The target is a leucine-rich repeat domain-containing protein from Okeania.

Target sequence: MNFPKTNQQNQIPRRFRERIQVAKDKKLKELNLSNVSLSRDDEILTEIPTEVWKLEQLEVLNLRNNQLTNISESISKLTNLTRLYLGGNQLTTIPDSISKLRNLTGLDLSDNQLKNIPESISKLINLTGLYLGGNQLTNIPESITQLTNLIRLDLSDNQLTTIPDTNLRN

Starting binder sequence: MRVRRFESASGEYTLEIEESEDGKRATLRLYRNGKLILEISAERSSSGQPVDIIAMAIAREIRFGKKPIPFRRVEE

Predicted structure:
Amino acid sequence: MNFPKTNQQNQIPRRFRERIQVAKDKKLKELNLSNVSLSRDDEILTEIPTEVWKLEQLEVLNLRNNQLTNISESISKLTNLTRLYLGGNQLTTIPDSISKLRNLTGLDLSDNQLKNIPESISKLINLTGLYLGGNQLTNIPESITQLTNLIRLDLSDNQLTTIPDTNLRN
Amino acid sequence: MRVRRFESASGEYTLEIEESEDGKRATLRLYRNGKLILEISAERSSSGQPVDIIAMAIAREIRFGKKPIPFRRVEE
Repeated sequence: MNFPKTNQQNQIPRRFRERIQVAKDKKLKELNLSNVSLSRDDEILTEIPTEVWKLEQLEVLNLRNNQLTNISESISKLTNLTRLYLGGNQLTTIPDSISKLRNLTGLDLSDNQLKNIPESISKLINLTGLYLGGNQLTNIPESITQLTNLIRLDLSDNQLTTIPDTNLRN
Repeated sequence: MRVRRFESASGEYTLEIEESEDGKRATLRLYRNGKLILEISAERSSSGQPVDIIAMAIAREIRFGKKPIPFRRVEE
């Protein structure tokens, strides 16, 4: 009896299984498991295949436009990531273990269902771009101010409340 | 679209705020000596303070933290 679940299911689209295998065989630094915006249901991921966590050489992981609802703590194994694209999923939370990806310069979390961002995001000190547009954020963590290398911060299409600040007006 | 410009007393920093006609979206661009160093895009909910104030507060904290630098609006 072999179900389940949990792990690499036979539901992984063949093109993604092939890309994962090639990335493993050739030690590729980039893996694209994204969909175009008009994907069919049987061609999308509901969880990240567990073989991905073995690809510790990865520098770019693209998971855009799937149906991921969470991210495994095993994301912390991918310590060489500089770019992580998670836009267009169904994420409601981000694990604190994301903070171990200290080489990240770009993090795309756009178009998810996030209501909060973990305070540990501040440990990603090399971020130059953080994309949080199209979520359900009402505020951002105070620790985001520790991201002093940040050049782009996208908070569009959220539910932000105003923070009073008269210091910018004389 | 409306654009407002500000500068620090020394002129080292300039700040532009581009706001949509309905006031719900804003993009803040902070320059140091003419080079873009921070861009924040934001959109407010239907309530609360104007979105440009939210973007300014975030930008100030990210770049100036404990040492607030006053900006003056550049006259048109």

All structures and outcomes here are computed predictions that no experiment has verified.

Q: Does binding survive the binder edits Ile62Glu+Phe71Ser intact?

A: No, it is predicted to weaken, so the starting design remains the parent sequence. Ile62, in the binder's helix, rests against target Thr145, while Phe71, on a strand, has no steady target contact. The variant cannot be placed reliably on the target. Losing two hydrophobic side chains may disturb the interface or the binder's own fold.

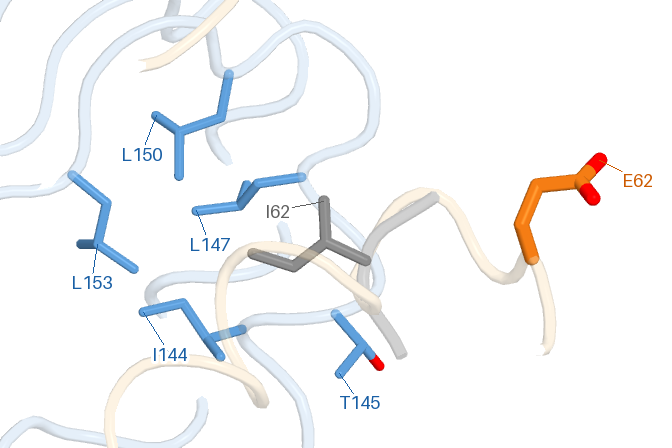
Ile62Glu is overlaid on the earlier pose near target Thr145, Leu147 and Leu150, with the old side chain gray, the new one orange and target residues blue. Only one of the repeated predictions is pictured each time, with dashes for its possible hydrogen bonds; the text counts only contacts that most of the models share.

Q: Could you tell me whether Ser41Lys+Glu43Thr loses or gains affinity?

A: It gains predicted affinity and becomes the parent sequence. Both positions lie on the binder strand that pairs with the target's backbone. Lys41 keeps serine's backbone hydrogen bonds to target Leu153, Leu155 and Ser156, and brings a positive charge beside target Asp154. Thr43 removes a negative charge near target Asp157 while still bonding to its backbone. Binder Arg25 gains a salt bridge to that aspartate, though binder Ser45 loses its contacts. Better charge matching is the likely reason.

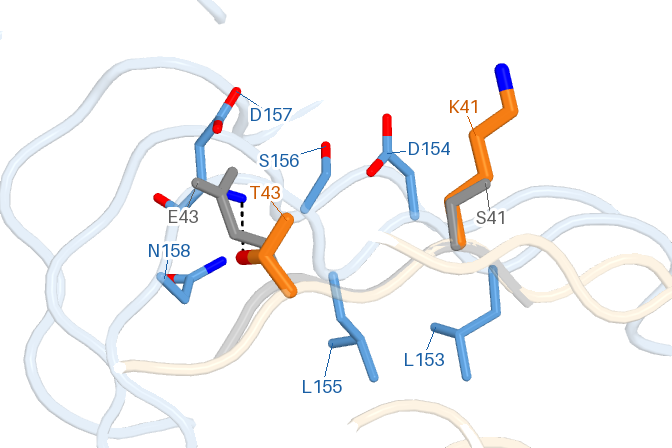
Ser41Lys and Glu43Thr are shown with target Asp154, Ser156 and Asp157.

Q: We are deciding which designs to keep, so should Ile58Phe bind worse than the parent sequence?

A: No, it should bind about the same in the model, and it is not kept. On the helix, Ile58 touches target Ile140, and the larger ring also reaches target Ile144, Leu155 and Pro164. That hydrophobic patch accommodates phenylalanine, but the extra packing brings no clear gain.

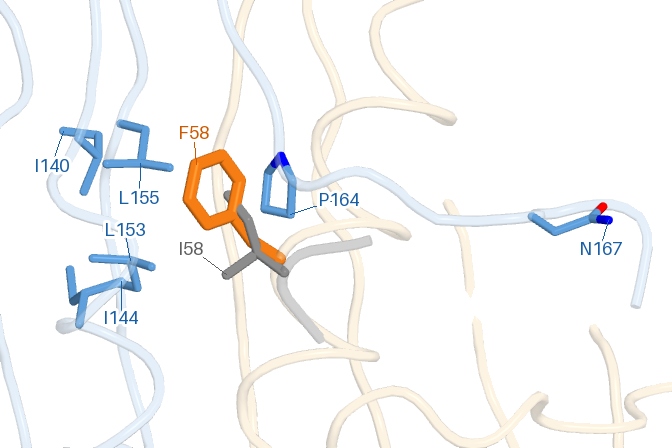
Ile58Phe is shown with target Ile140, Ile144, Leu155 and Pro164.

Q: Is Gly65Thr likely to strengthen binding?

A: No, it is predicted to be neutral and is dropped. This loop glycine has no steady target contact, and threonine only grazes target Thr145, while binder Leu38 loses touch with target Ile151. The position seems peripheral.

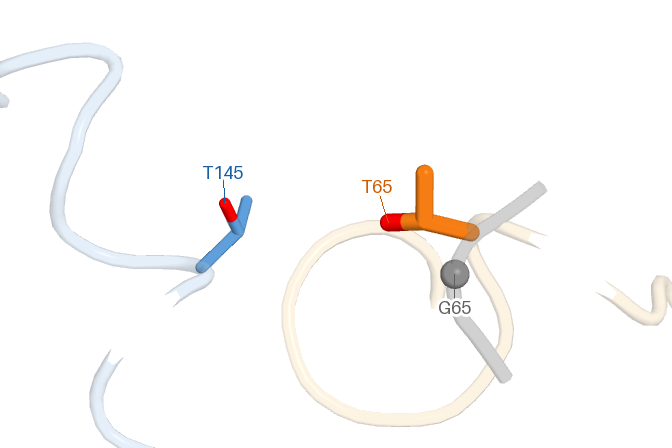
Gly65Thr is shown with target Thr145.

Q: Does binding survive Glu61Arg intact?

A: Yes, and it is predicted to improve, giving a new parent sequence. Both side chains lean from the helix onto target Thr145, but arginine adds a salt bridge to target Glu142. Reversing the charge probably suits this acidic neighborhood, even though binder Arg25 loses its bridge to target Asp157.

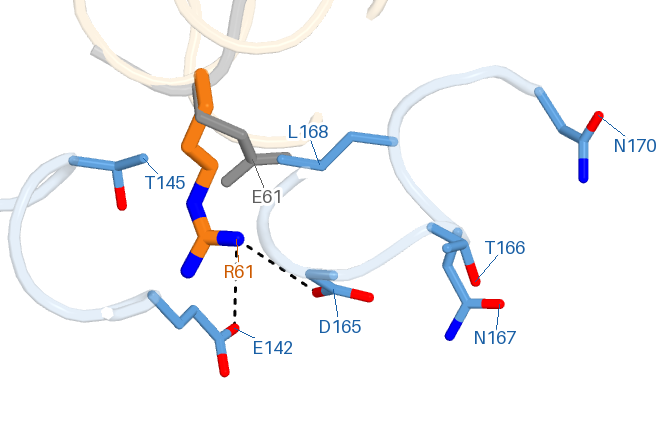
Glu61Arg is shown with target Glu142, Thr145 and Asp165.

Q: Would you tell me whether Ser45Ala+Ala57Val loses or gains affinity?

A: It gains computed affinity, and both edits carry forward. In the loop, Ala45 preserves serine's contact with target Gln159 and its backbone bond to target Leu160. On the helix, Ala57 only brushes target Ile163 and Leu168, whereas valine settles against Ile163. That closer hydrophobic fit may help, though neither edit is tested alone.

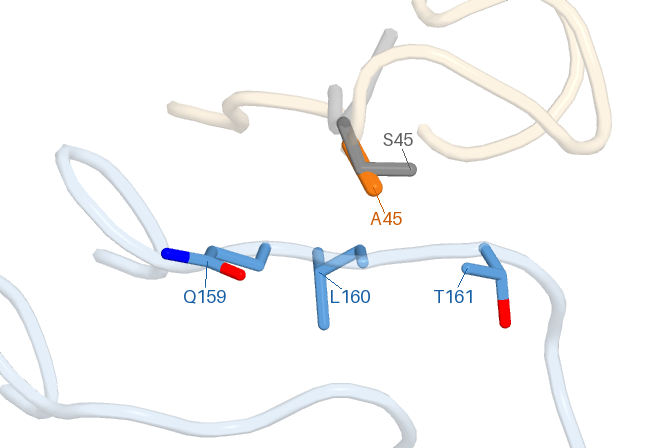
Ser45Ala is shown with target Gln159, Leu160 and Thr161.

Q: Should Lys41Phe+Arg61Thr+Ile62Leu bind worse than the parent sequence?

A: Yes, it is modelled as worse and is set aside. Phe41 keeps the strand's backbone bonds but removes the positive charge beside target Asp154. Thr61 still touches target Thr145 but loses arginine's salt bridge, which in this parent sequence goes to target Asp165. Leu62 reaches beyond target Thr145 to Leu147 and Leu150. The lost charges may outweigh the added packing.

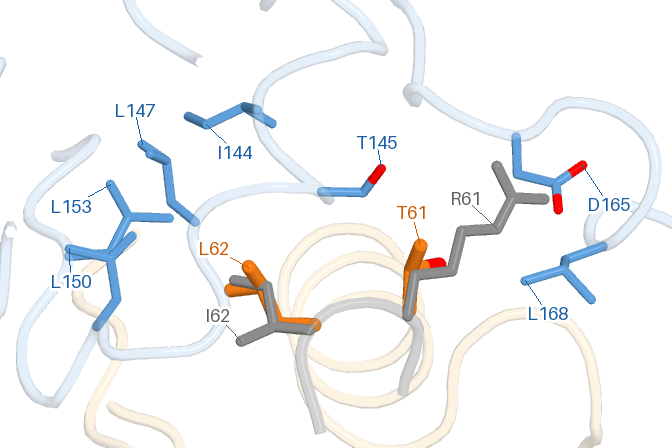
Arg61Thr and Ile62Leu are shown with target Thr145, Leu147, Leu150 and Asp165.

Q: Is Ile54Val likely to strengthen binding?

A: No, the prediction is weaker binding, so Ile54 stays. This helix residue spans target Leu160 and Ile163, and valine, one carbon smaller, holds only Ile163. Binder Gln49 also loses its backbone bond to target Thr161, and binder Ile58 its contact with target Ile163. Isoleucine's reach appears to support this whole region.

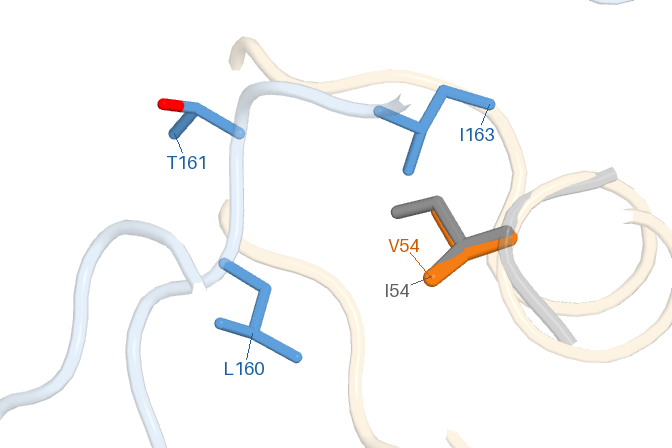
Ile54Val is shown with target Leu160, Thr161 and Ile163.

Q: Does binding survive Leu38Phe+Glu39Ile+Ile58Arg intact?

A: No, it is predicted to weaken greatly, and the edits are discarded. In the parent sequence, strand residue Leu38 lies against target Leu150 and Ile151, Glu39 forms a salt bridge with target Arg152, and Ile58 touches target Ile163. The variant has no dependable pose. Placing arginine at a hydrophobic patch is a plausible cause, but so is disturbing the strand.

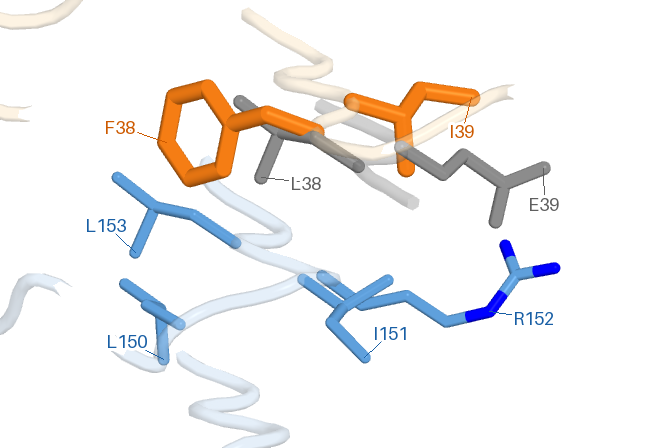
Leu38Phe and Glu39Ile are shown with target Leu150, Ile151 and Arg152.

Q: May I ask whether Arg44Leu+Ile62Tyr loses or gains affinity?

A: It loses a great deal of predicted affinity and is not kept. Loop position 44 only skims the target with either side chain, while Tyr62 fails to hold isoleucine's contact with target Thr145. The binder shifts, losing contacts with target Gln159, Leu160 and Thr161. Tyrosine may be too bulky here, although the loop edit could contribute.

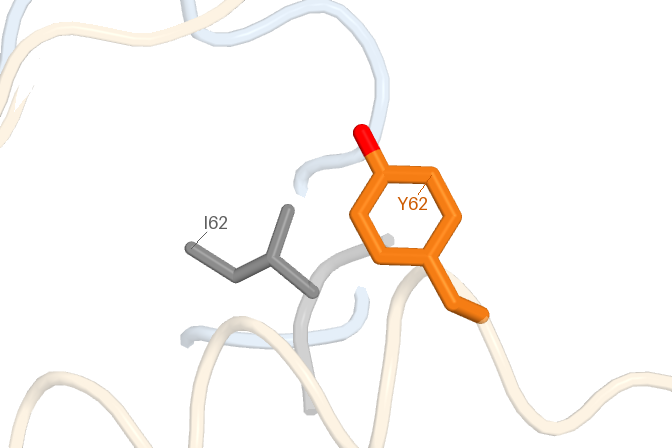
Ile62Tyr is shown with the old binder overlaid on the new pose, with no target residue near enough to draw.

Q: Should Glu39Ile+Gln49Phe bind worse than the parent sequence?

A: Yes, worse according to the model, so neither edit stays. Ile39 retains the backbone bonds to target Ile151 and Leu153, but can only rest against target Arg152, where glutamate pairs with its charge. In the loop, Phe49 loses glutamine's backbone bond to target Thr161 and just grazes target Thr162. The pose changes too, and either lost interaction could be responsible.

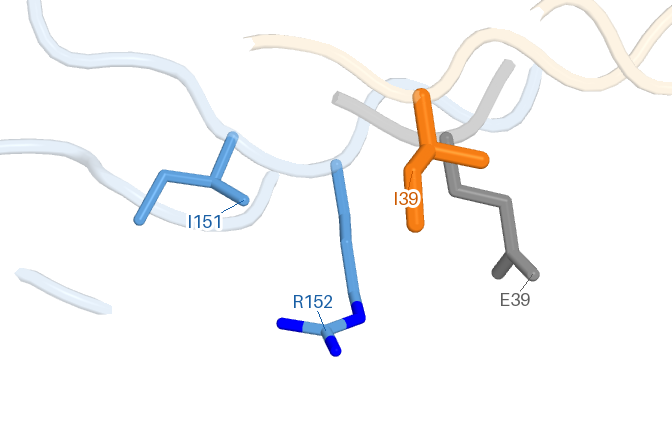
Glu39Ile is shown with target Ile151 and Arg152.

Q: Is Leu36Phe+Gln49Pro+Ile58Phe likely to strengthen binding?

A: Yes, the model favors it, and it becomes the parent sequence. On the strand, Leu36 hardly reaches target Arg152, while Phe36 lies against both it and target Ile151. Pro49 trades a backbone bond for packing on target Thr161 and Ile163. Phe58 moves off target Ile163 to nestle among Ile140, Ile144, Leu153, Leu155 and Pro164. Since Ile58Phe alone was neutral earlier, the gain probably needs the accompanying or intervening edits.

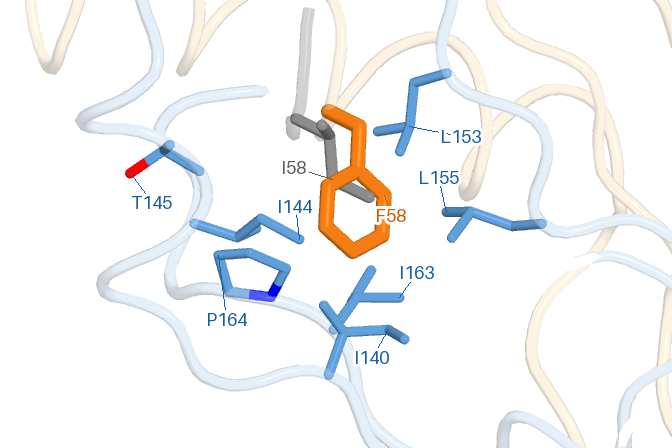
Ile58Phe is shown with target Ile140, Ile144, Leu153, Leu155 and Pro164.

Q: Does binding survive Phe36Trp+Leu38Phe intact?

A: No, computed binding weakens, and the parent sequence stands. Trp36 touches the same target residues as phenylalanine, and Phe38 adds target Leu153 to Leu150 and Ile151. Other contacts grow too, though binder Pro49 loses target Ile163. The contacts do not readily explain the decline; two enlarged neighbors may crowd the strand.

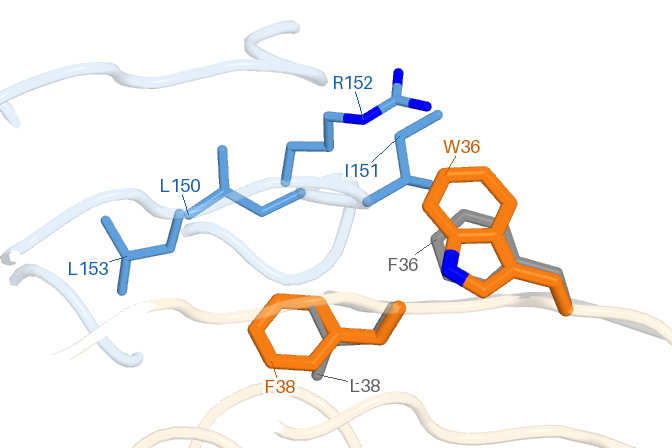
Phe36Trp and Leu38Phe are shown with target Leu150, Ile151, Arg152 and Leu153.

Q: Could you say whether Ile40Val loses or gains affinity?

A: Neither gain nor loss is predicted, so Ile40 remains. Both side chains suit a strand and rest on target Leu153, so the extra carbon seems dispensable.

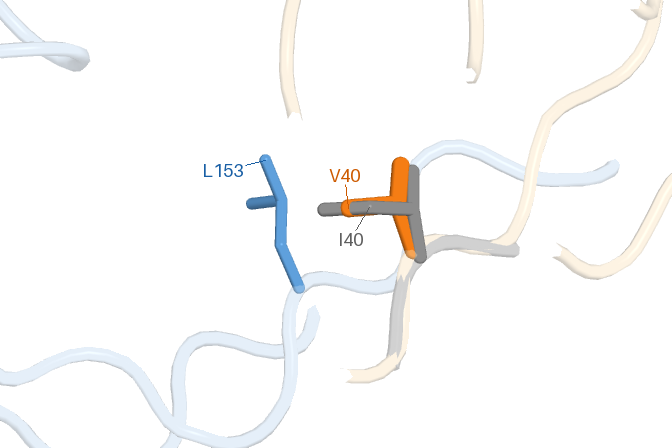
Ile40Val is shown with target Leu153.

Q: Should Lys41Gln+Ala45Leu bind worse than the parent sequence?

A: Yes, it is predicted to be far worse and is rejected. Gln41 keeps the backbone bonds, Leu45 still touches target Gln159, and binder Ile54 loses target Ile163. These small contact changes hardly account for the drop. Removing the positive charge beside target Asp154 or crowding the loop may be to blame.

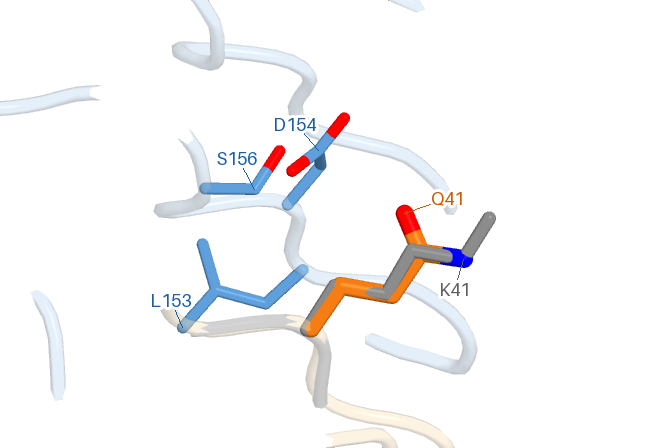
Lys41Gln is shown with target Leu153, Asp154 and Ser156.

The best design is predicted to bind far better than the start, with a confidently modelled interface. It carries Leu36Phe+Ser41Lys+Glu43Thr+Ser45Ala+Gln49Pro+Ala57Val+Ile58Phe+Glu61Arg.

Final binder sequence: MRVRRFESASGEYTLEIEESEDGKRATLRLYRNGKFILEIKATRASSGPPVDIIAMVFARRIRFGKKPIPFRRVEE

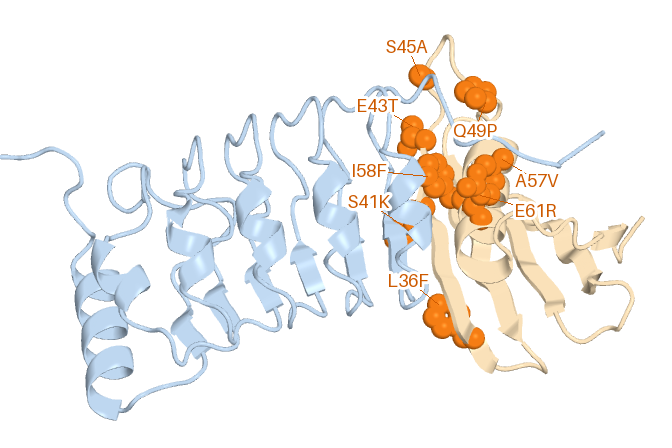
The final complex is shown with the target pale blue, the binder pale orange and side chains that differ from the start as orange spheres.

The predictions favor a binder strand whose positions 39, 41 and 43 hydrogen-bond to the target's backbone from Ile151 to Asp157. Beside the target's acidic residues they favor positive or neutral side chains: Lys41 by Asp154, Thr43 and Arg25 by Asp157, and Arg61 by Glu142 or Asp165. Binder Glu39 suits the target's basic Arg152.

Elsewhere, they favor hydrophobic side chains of fitting size. These are Phe36 and Leu38 around target Ile151, isoleucine or valine at 40 on target Leu153, and Pro49, Ile54 and Val57 around target Ile163. Phe58 fills the patch by target Ile140, Ile62 rests on target Thr145, and Ala45 keeps the loop compact beside target Gln159.

The predictions argue against shortening binder Ile54 or returning to glutamate at 61. With less certainty, because these edits came in groups, they also discourage removing the charges at 39 and 41, adding charge at 58 or 62, and adding further bulk at 36, 38, 45 or 62.